The target is an acyl carrier protein from Bradyrhizobium: MTDVRQGIVDIIKKVVKSASPVGQDADKSLLAGDLDSLDFASVLMAIEDEFDVSLQDVEIDDINTINKLADHVVRTKKTN

The starting binder is an antibody Fv: VH: QVQLVQSGAEVKKPGASVKLSCKASGYGFPTLAANWVRQAPGQGLEWIGRIRPLFGKASYAQKFQGRATLTADESTSTAYMELSSLRSEDTAVYFCARADESGLFRTLEYWGQGTLVTVSS VL: DIQMTQSPSSLSASVGDRVTITCRASQSVSKYLNWYQQKPGKAPKLLIYAASNLASGVPSRFSGSGSGTDFTLTISSLQPEDFATYYCQQDYKSKYTFGQGTKVEIK

In silico complex, binder last:
């Protein structure tokens, strides 16, 4: 969990152009100002590559925060 | 206009390594993946792996894990594929391919011209 | 890795024939299956993405269908320029895999 969450935060930080404190609110929607939709897609694909998971059939509302993403990645890795 | 230009043909002996390049022009090199696909003579297509240059991490097909190394240089918009411990069955045309921004950046829309690598004793 | 199996390995058909090629995945890939055409000496060309969507510039005689594990590429009226090898490929999992290919020969 901690490694997955930190990996997600690190990926997001590479895309976010501002000095914004990414990861301070892990329940904040990533689409509510941190990322536009193109950057969000890039983050998702980088997460898929990093953790060898698929996020394609997942509803955006189920993966639109750092905590939701981390939970989904952990569940998906355990069933693979 | 997207173009992928690959390095020239290589002839190697078994046990050597080869490093191929794929220079991109026309758009978004750092954020979009570079995929590598090979095709042995008379055979089908085989995905080797992918790198996303902005993130620096690569994914590999299981068959190539430990032998293939994918890297990228953002300053030159160039992706690289190195294959070590070459064997005669590694003789193939090696393609680089990149996605378009449509289709969630996953499809292999743009392809390089291919690089022939010949491994012979 | 997900295995992709195409059928048939090769076929011969006449101009105007309807041609059907199938692809079976070893586990569900949802709708995330692509089709490519490759002519000798050339890089592959994307025909169909996400099972049924035509790529830009692809003639409407090409169509794709299926989901889960079983997929079909159809050429409704074969033309001389359709002589090529066709590959399916899944992009559902991050580690892509291709089918072994189907060679289509024109009589």
């Amino acid at each position: 969990m901690t490694d997955v969450r930190q990996g997600i935060v690190d990926i997001i930080k590479k895309v976010v152009k501002s000095a914004s404190p990414v990861g301070q609110d892990a329940d904040k929607s990533l689409l509510a100002g941190d990322l536009d939709s193109l950057d969000f897609a890039s983050v998702l694909m980088a997460i898929e590559d990093e953790f060898d998971v698929s996020l394609q059939d997942v509803e955006i509302d189920d993966i639109n925060t750092i905590n939701k993403l981390a939970d989904h990645v952990v569940r998906t890795k355990k069933t693979n | 206009q997207v173009q992928l230009v690959q390095s020239g043909a290589e002839v190697k002996k078994p046990g050597a390594s080869v490093k191929l390049s794929c220079k991109a022009s026309g758009y978004g090199f750092p954020t979009l993946a570079a995929n590598w696909v090979r095709q042995a003579p008379g055979q089908g297509l085989e995905w080797i792996g992918r790198i996303r240059p902005l993130f620096g991490k690569a994914s590999y097909a299981q068959k190539f894990q430990g032998r293939a190394t994918l890297t990228a240089d953002e300053s030159t918009s160039t992706a690289y594929m190195e294959l070590s411990s070459l064997r005669s069955e590694d003789t193939a045309v090696y393609f680089c391919a990149r996605a378009d921004e449509s289709g969630l950046f996953r499809t292999l829309e743009y392809w390089g011209q291919g690089t022939l690598v010949t491994v012979s004793s | 890795d997900i295995q992709m199996t195409q059928s048939p390995s090769s076929l011969s058909a006449s101009v105007g024939d309807r041609v059907t090629i199938t692809c079976r995945a070893s586990q569900s890939v949802s709708k995330y299956l692509n089709w490519y055409q490759q002519k000798p000496g050339k890089a592959p060309k994307l025909l169909i993405y996400a099972a049924s969507n035509l790529a830009s510039g692809v003639p409407s005689r090409f169509s794709g269908s299926g989901s889960g594990t079983d997929f079909t590429l159809t050429i409704s009226s074969l033309q001389p320029e359709d002589f090529a090898t066709y590959y399916c490929q899944q992009d559902y999992k991050s580690k892509y895999t291709f089918g072994q290919g189907t060679k289509v020969e024109i009589k």

H: and L: mark the binder's heavy and light chains, and unprefixed residues belong to the target. Numbering is sequential along each chain. All structures and binding outcomes here are computational predictions, and none has been measured.

The site combines a partly hydrophobic helical surface (I11, K14, V15, L38, A41, S42, M45, A46), the acidic residues E48, D49 and E50, and a polar loop carrying D52, S54, Q56 and D57. At the start, the heavy chain covers the helices, with H:R50, H:R52, H:K57 and H:R106 forming salt bridges to the acids. The light chain hydrogen-bonds to the loop.

The first candidate is H:L32I/H:D100G, in CDR-H1 and CDR-H3, where neither original residue has a steady target contact. It ranks higher than the start and becomes the running best, carrying both replacements forward. H:I32 grazes L38, S42 and M45, while H:G100 makes no lasting contact. Removing a negative charge may suit this acidic target, but the two effects cannot be separated.

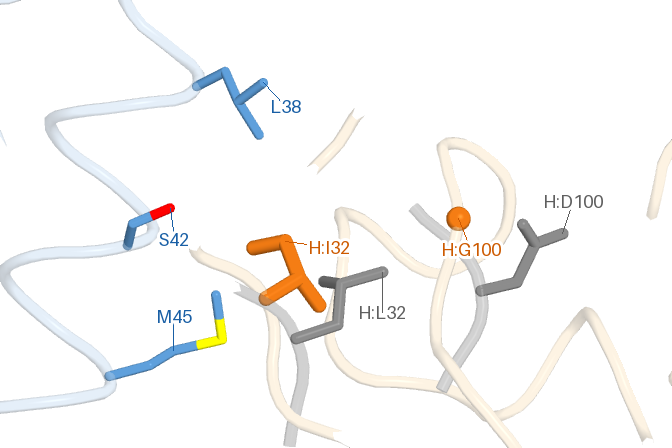
H:L32I/H:D100G near L38, S42 and M45, with old side chains gray, new ones orange and target residues blue. Here and below, any dashes link polar atoms that lie close in one sampled model; some don't hold up in repeat predictions, and the text doesn't count them.

L:Y92R replaces a CDR-L3 tyrosine whose backbone hydrogen-bonds to S54 and Q56. The candidate ranks lower. Arginine bonds only to S54, and the hydrogen bonds from H:R106 to Q56 and L:S30 to D57 disappear. The replacement seems to unsettle the network around the loop.

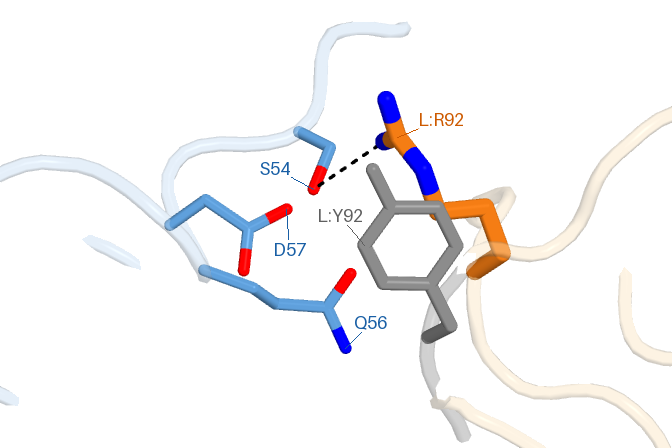
L:Y92R beside S54, Q56 and D57.

H:L54V/H:F105Q/L:Y92R pairs the same tyrosine replacement with changes to H:L54, which packs against K14 and V15 from CDR-H2, and H:F105, which meets L38 from CDR-H3. It ranks below the running best. H:V54 retains only K14, while H:Q105 lies against A41 and hydrogen-bonds to S42 and the L38 backbone. L:R92 bonds to S54 and forms a salt bridge with D57. The new polar contacts may not repay the lost packing and Q56 bond.

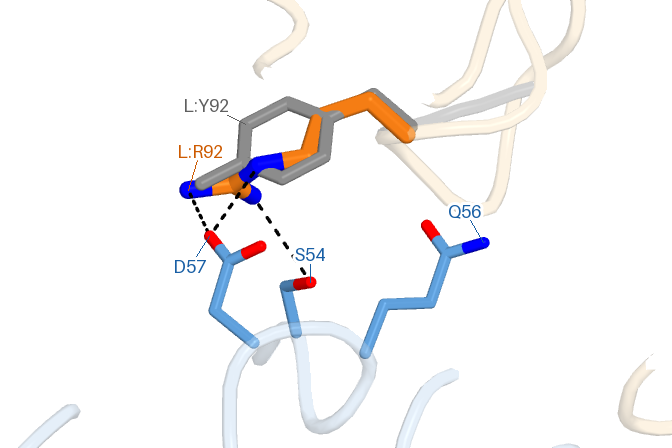
L:Y92R with S54, Q56 and D57.

In H:R50Y/H:S59A/L:Y92H, the first two positions face D49 from CDR-H2, H:R50 through a salt bridge and H:S59 only marginally. L:Y92 again supplies the backbone bonds to S54 and Q56. The ranking is about level, so the running best stays. H:Y50 packs against and hydrogen-bonds to D49, H:A59 loses touch, and L:H92 bonds to Q56. H:R106 loses its Q56 bond while H:E74 gains a salt bridge to K17, so gains and losses may cancel.

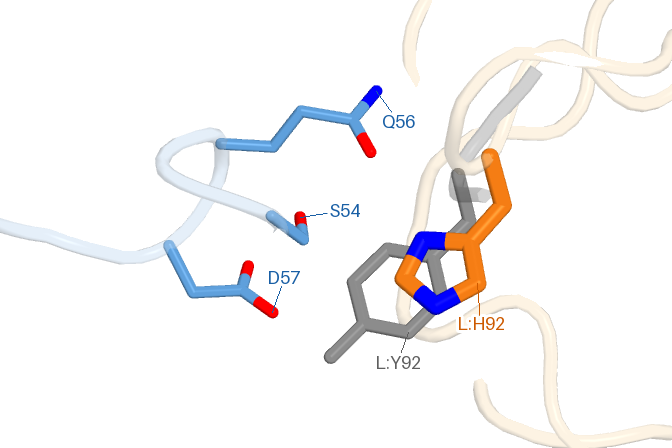
L:Y92H near S54, Q56 and D57.

H:F105Q now appears alone, replacing the ring that rests on L38. This ranks lower. Glutamine still reaches L38, and H:R50 and L:Y96 pick up M45, so contacts alone do not explain the drop. A polar amide is probably a poorer partner for leucine than an aromatic ring is.

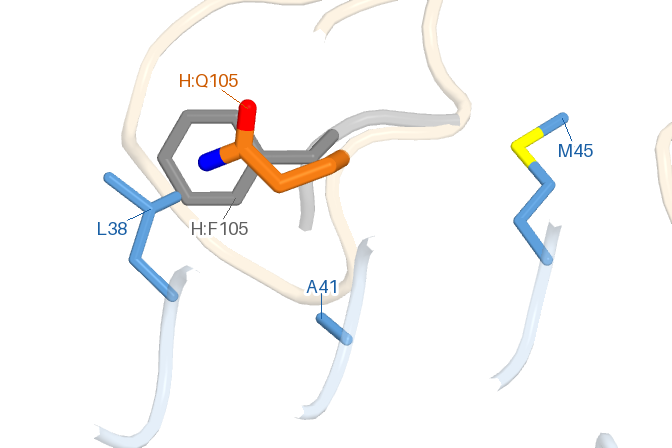
H:F105Q alongside L38, A41 and M45.

Next comes H:R52K/H:S59R/L:S30L. H:R52 in CDR-H2 packs against M45 and A46 and pairs with D49, H:S59 grazes D49, and L:S30 in CDR-L1 hydrogen-bonds to D57. The combination ranks lower. H:K52 holds only A46, H:R59 takes up a salt bridge to D49, and L:L30 touches D57 without bonding. The H:R106 bond to Q56 and the L:Y92 bond to S54 also go, so either part of the site could account for the decline.

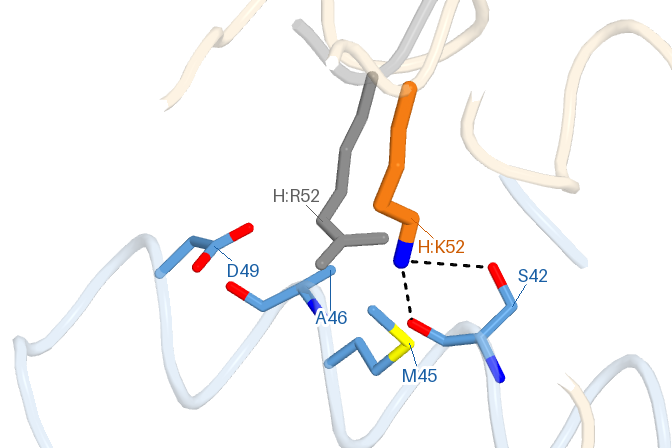
H:R52K with S42, M45, A46 and D49.

H:R106N/L:Y32H changes both residues that pack against Q56. H:R106 in CDR-H3 also hydrogen-bonds to it, covers M45 and pairs with E48, while L:Y32 in CDR-L1 bonds to the Q56 backbone and to D57, which it also packs against. The candidate ranks far lower. H:N106 keeps only the Q56 bond, and L:H32 retains Q56 packing and the D57 bond. The shorter side chains likely leave the junction of helix and loop poorly covered.

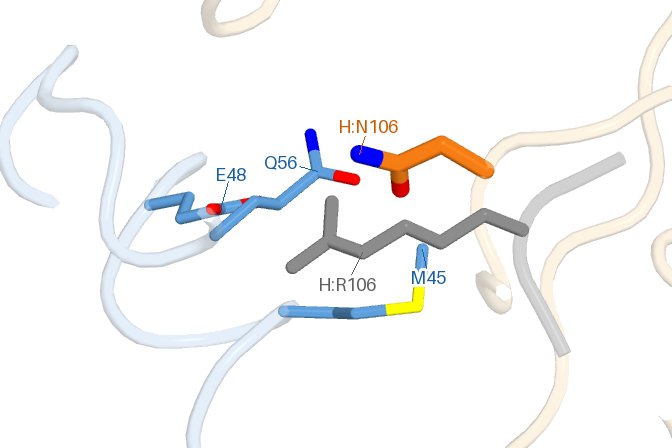
H:R106N near M45, E48 and Q56.

H:T31N/H:L54Y replaces a CDR-H1 threonine that hydrogen-bonds to S42 and the leucine lying on K14 and V15. The pair ranks lower. H:N31 bonds to S42 through its backbone, and H:Y54 moves to K17, perhaps too bulky for the leucine's place. Across the interface, H:R106 loses its bond to Q56 and L:Y32 its bond to D57.

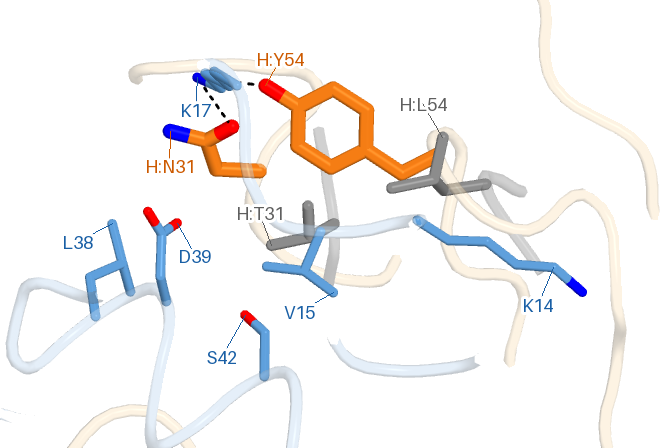
H:T31N/H:L54Y among K14, V15, K17, L38, D39 and S42.

L:D91G/L:Y92M alters neighbouring CDR-L3 residues whose backbones both bond to Q56, with L:Y92 also holding S54. It ranks far below the running best. The complex cannot be placed with confidence, so the new contacts are unknown. A flexible glycine and the loss of the ring could loosen CDR-L3, though this is conjecture.

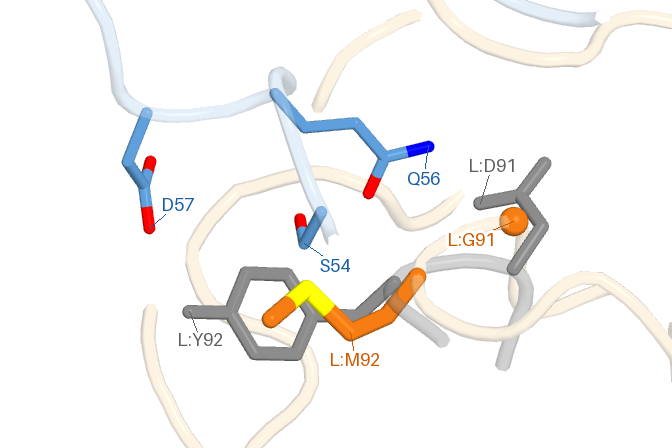
L:D91G/L:Y92M with S54, Q56 and D57.

H:F29V/L:D91Q changes a CDR-H1 ring that packs against L38, along with the aspartate whose backbone holds Q56. The result ranks lower. H:V29 has no steady contact, probably for lack of reach. L:Q91 preserves the backbone bond, but H:R106 loses its bond to Q56 and L:Y92 its bond to S54.

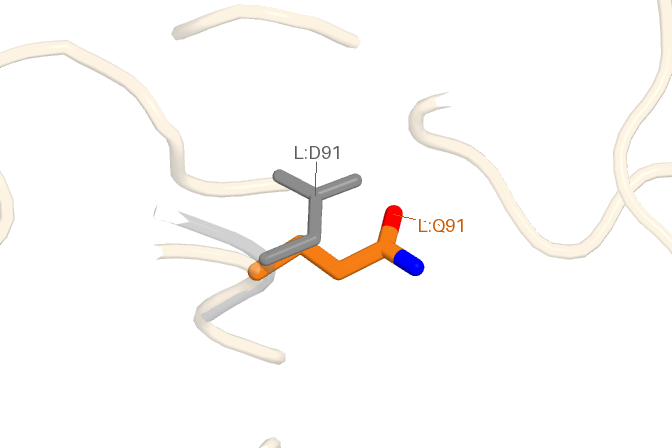
L:D91Q, with no target residue close enough to draw.

L:D91S changes only that aspartate, with its backbone bond to Q56. It ranks lower than the running best. Serine keeps the bond, so the contacts offer no explanation. The aspartate side chain may help organise the antibody's own loops, which would fit glycine and glutamine also appearing in lower-ranked candidates.

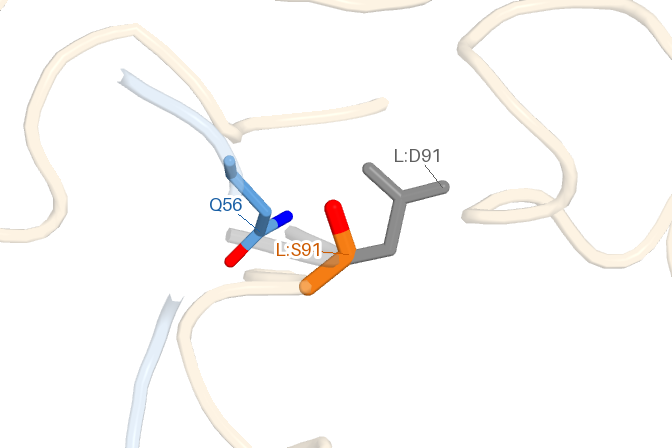
L:D91S beside Q56.

H:R52K, by itself, replaces the arginine that spans M45, A46 and D49. The candidate ranks lower. Lysine keeps the D49 salt bridge and packs against A46 and D49, but leaves M45, although H:R50 now touches it. Since the charge is preserved, the way this side chain fits against the helix seems to matter more.

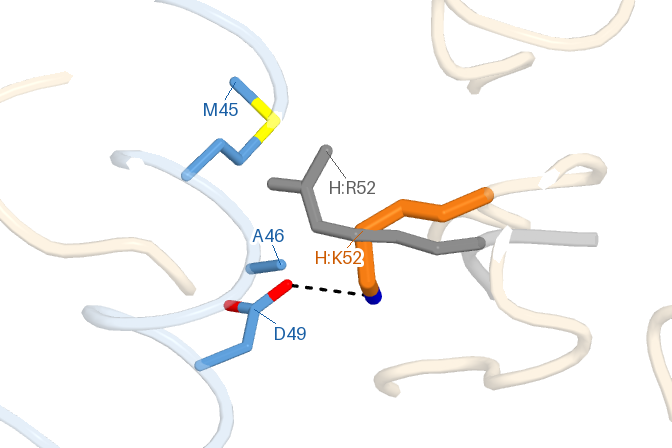
H:R52K against M45, A46 and D49.

H:L54I/H:R106Y replaces the leucine on K14 and V15 and the arginine linking M45, E48 and Q56. Together they rank lower. H:I54 only brushes K14. H:Y106 packs against all of the arginine's partners, but trades the E48 salt bridge for a hydrogen bond and no longer bonds to Q56. As asparagine also loses that salt bridge, charge may matter here, though neither replacement is isolated.

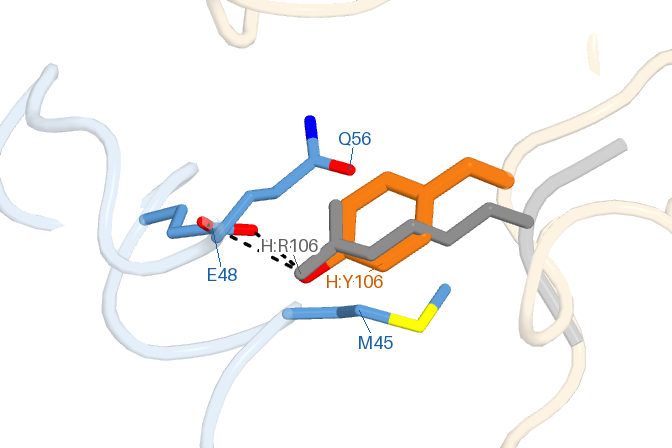
H:R106Y with M45, E48 and Q56.

H:T31S/H:R52E/H:F105V changes the threonine bonded to S42, the arginine on M45, A46 and D49, and the ring on L38. This candidate ranks lower. H:S31 barely reaches S42, H:E52 only skims S42 and M45, and H:V105 meets A41 instead of L38. Thinner packing and a negative charge near D49 are both plausible costs.

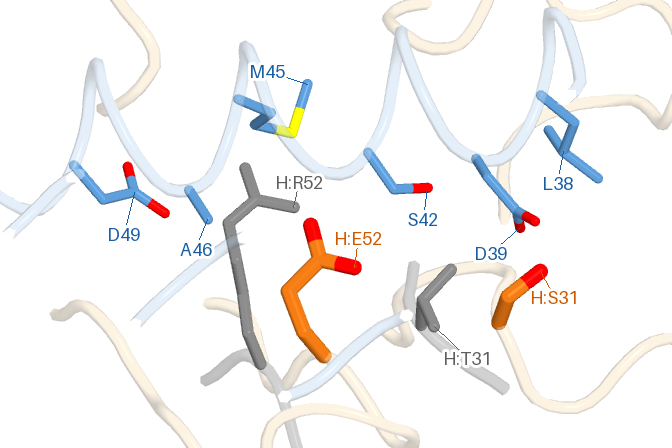
H:T31S/H:R52E around L38, D39, S42, M45, A46 and D49.

H:T31I/H:R52I/H:L54V revisits the threonine at S42, the arginine at M45, A46 and D49, and the leucine at K14 and V15. It ranks higher, and all three replacements pass into the new running best. H:I31 packs against L38 and bonds to S42 through its backbone. H:I52 covers M45 and A46 without a salt bridge, and H:V54 lightly touches K14 and V15. H:R50 also gains M45, and H:F105 gains A41. Better hydrophobic coverage of the helix is a likely reason, though no single replacement can take the credit.

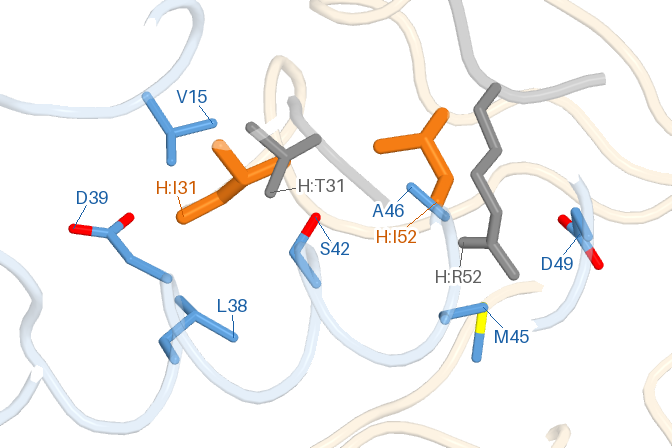
H:T31I/H:R52I near V15, L38, D39, S42, M45, A46 and D49.

H:I31N/H:F55V/H:F105Y replaces the isoleucine at L38 and S42, the CDR-H2 phenylalanine spread over I11, K14, V15, S42 and A46, and the ring on L38 and A41. It ranks about the same, leaving the running best in place. H:N31 exchanges L38 packing for a hydrogen bond to D39, and H:Y105 keeps the ring's contacts. H:V55 touches A46 and bonds to K14 through its backbone, while H:V54 settles onto V15. New contacts may offset the lost ones.

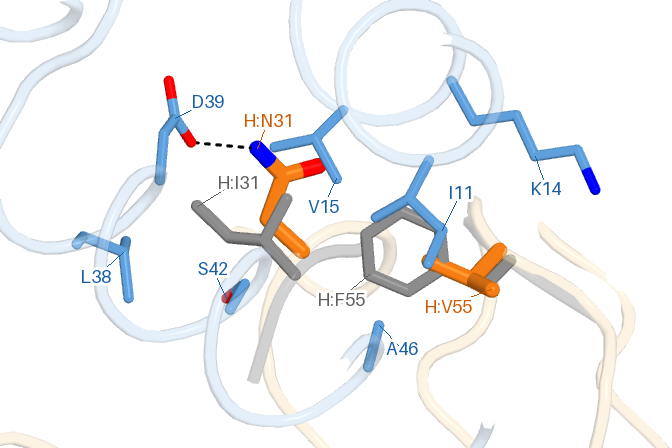
H:I31N/H:F55V among I11, K14, V15, L38, D39, S42 and A46.

H:V54W/H:F55T replaces the valine that grazes K14 and V15 and its broadly packed phenylalanine neighbour. The pair ranks lower. H:W54 covers I11, K14, S42, V43 and A46 and hydrogen-bonds to S42, while H:T55 only brushes K14 and A46. Neither holds V15. The tryptophan's wide reach apparently does not replace a well-seated hydrophobic side chain at H:55.

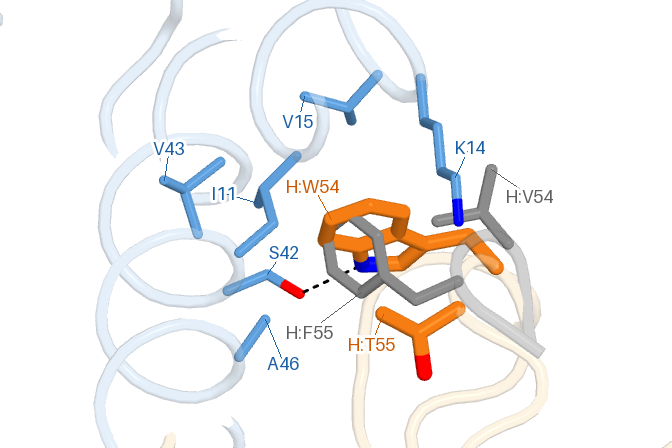
H:V54W/H:F55T with I11, K14, V15, S42, V43 and A46.

H:F55I changes just the phenylalanine lying across I11, K14, V15, S42 and A46. It ranks higher and becomes the running best. Isoleucine packs against K14, V15 and S42 but gives up I11 and A46, so broader contact is not the explanation. It may fit more comfortably than the ring while offering more nonpolar surface than valine or threonine.

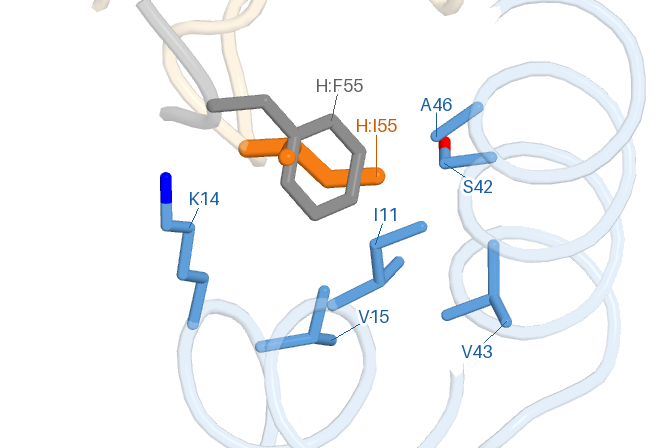
H:F55I near I11, K14, V15, S42, V43 and A46.

The best design overall carries H:T31I/H:L32I/H:R52I/H:L54V/H:F55I/H:D100G, with the light chain unchanged. It ranks far higher than the start, and its predicted interface is moderately confident.

Its sequence is: VH: QVQLVQSGAEVKKPGASVKLSCKASGYGFPIIAANWVRQAPGQGLEWIGRIIPVIGKASYAQKFQGRATLTADESTSTAYMELSSLRSEDTAVYFCARAGESGLFRTLEYWGQGTLVTVSS VL: DIQMTQSPSSLSASVGDRVTITCRASQSVSKYLNWYQQKPGKAPKLLIYAASNLASGVPSRFSGSGSGTDFTLTISSLQPEDFATYYCQQDYKSKYTFGQGTKVEIK

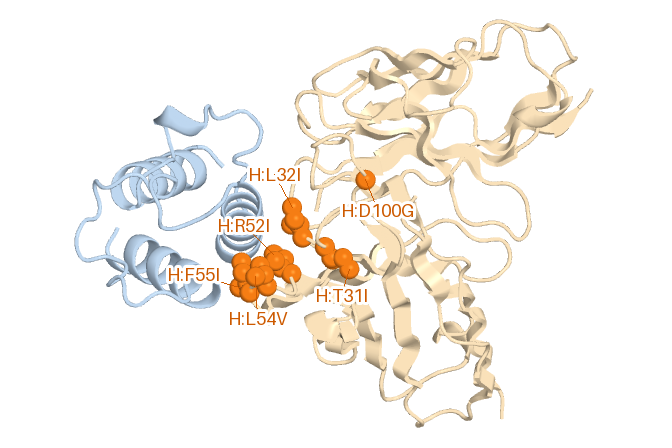
The whole final complex, with the target pale blue, the binder pale orange and side chains that differ from the start shown as orange spheres.

For this target, the predictions favor medium-sized, branched hydrophobic side chains over the helices: H:I55 on K14 and V15, H:I52 on M45 and A46, and H:I32 on M45, with an aromatic H:105 covering L38 and A41. H:I55 is the only gain shown in isolation. H:I31, H:V54 and H:G100 arrive in improved combinations but are not among the final model's main contacts.

Along the acidic edge, the favored design keeps H:R106 paired with E48 and D49, H:R50 with D49 and H:K57 with E50. The case for H:R106 is strongest, since H:R50 can be replaced in a level-ranking combination and H:K57 is never varied. At the polar loop, the predictions favor keeping L:Y32, L:D91 and L:Y92, with their hydrogen bonds around S54, Q56 and D57.

They argue against lysine at H:52, glutamine at H:105, serine at L:91 and arginine at L:92, each of which ranks lower alone. Glutamate at H:52 and large rings at H:54 also look unfavorable, though only in combinations. Even on this acidic surface, an added salt bridge does not ensure better predicted binding when packing or the loop's hydrogen bonds are disturbed.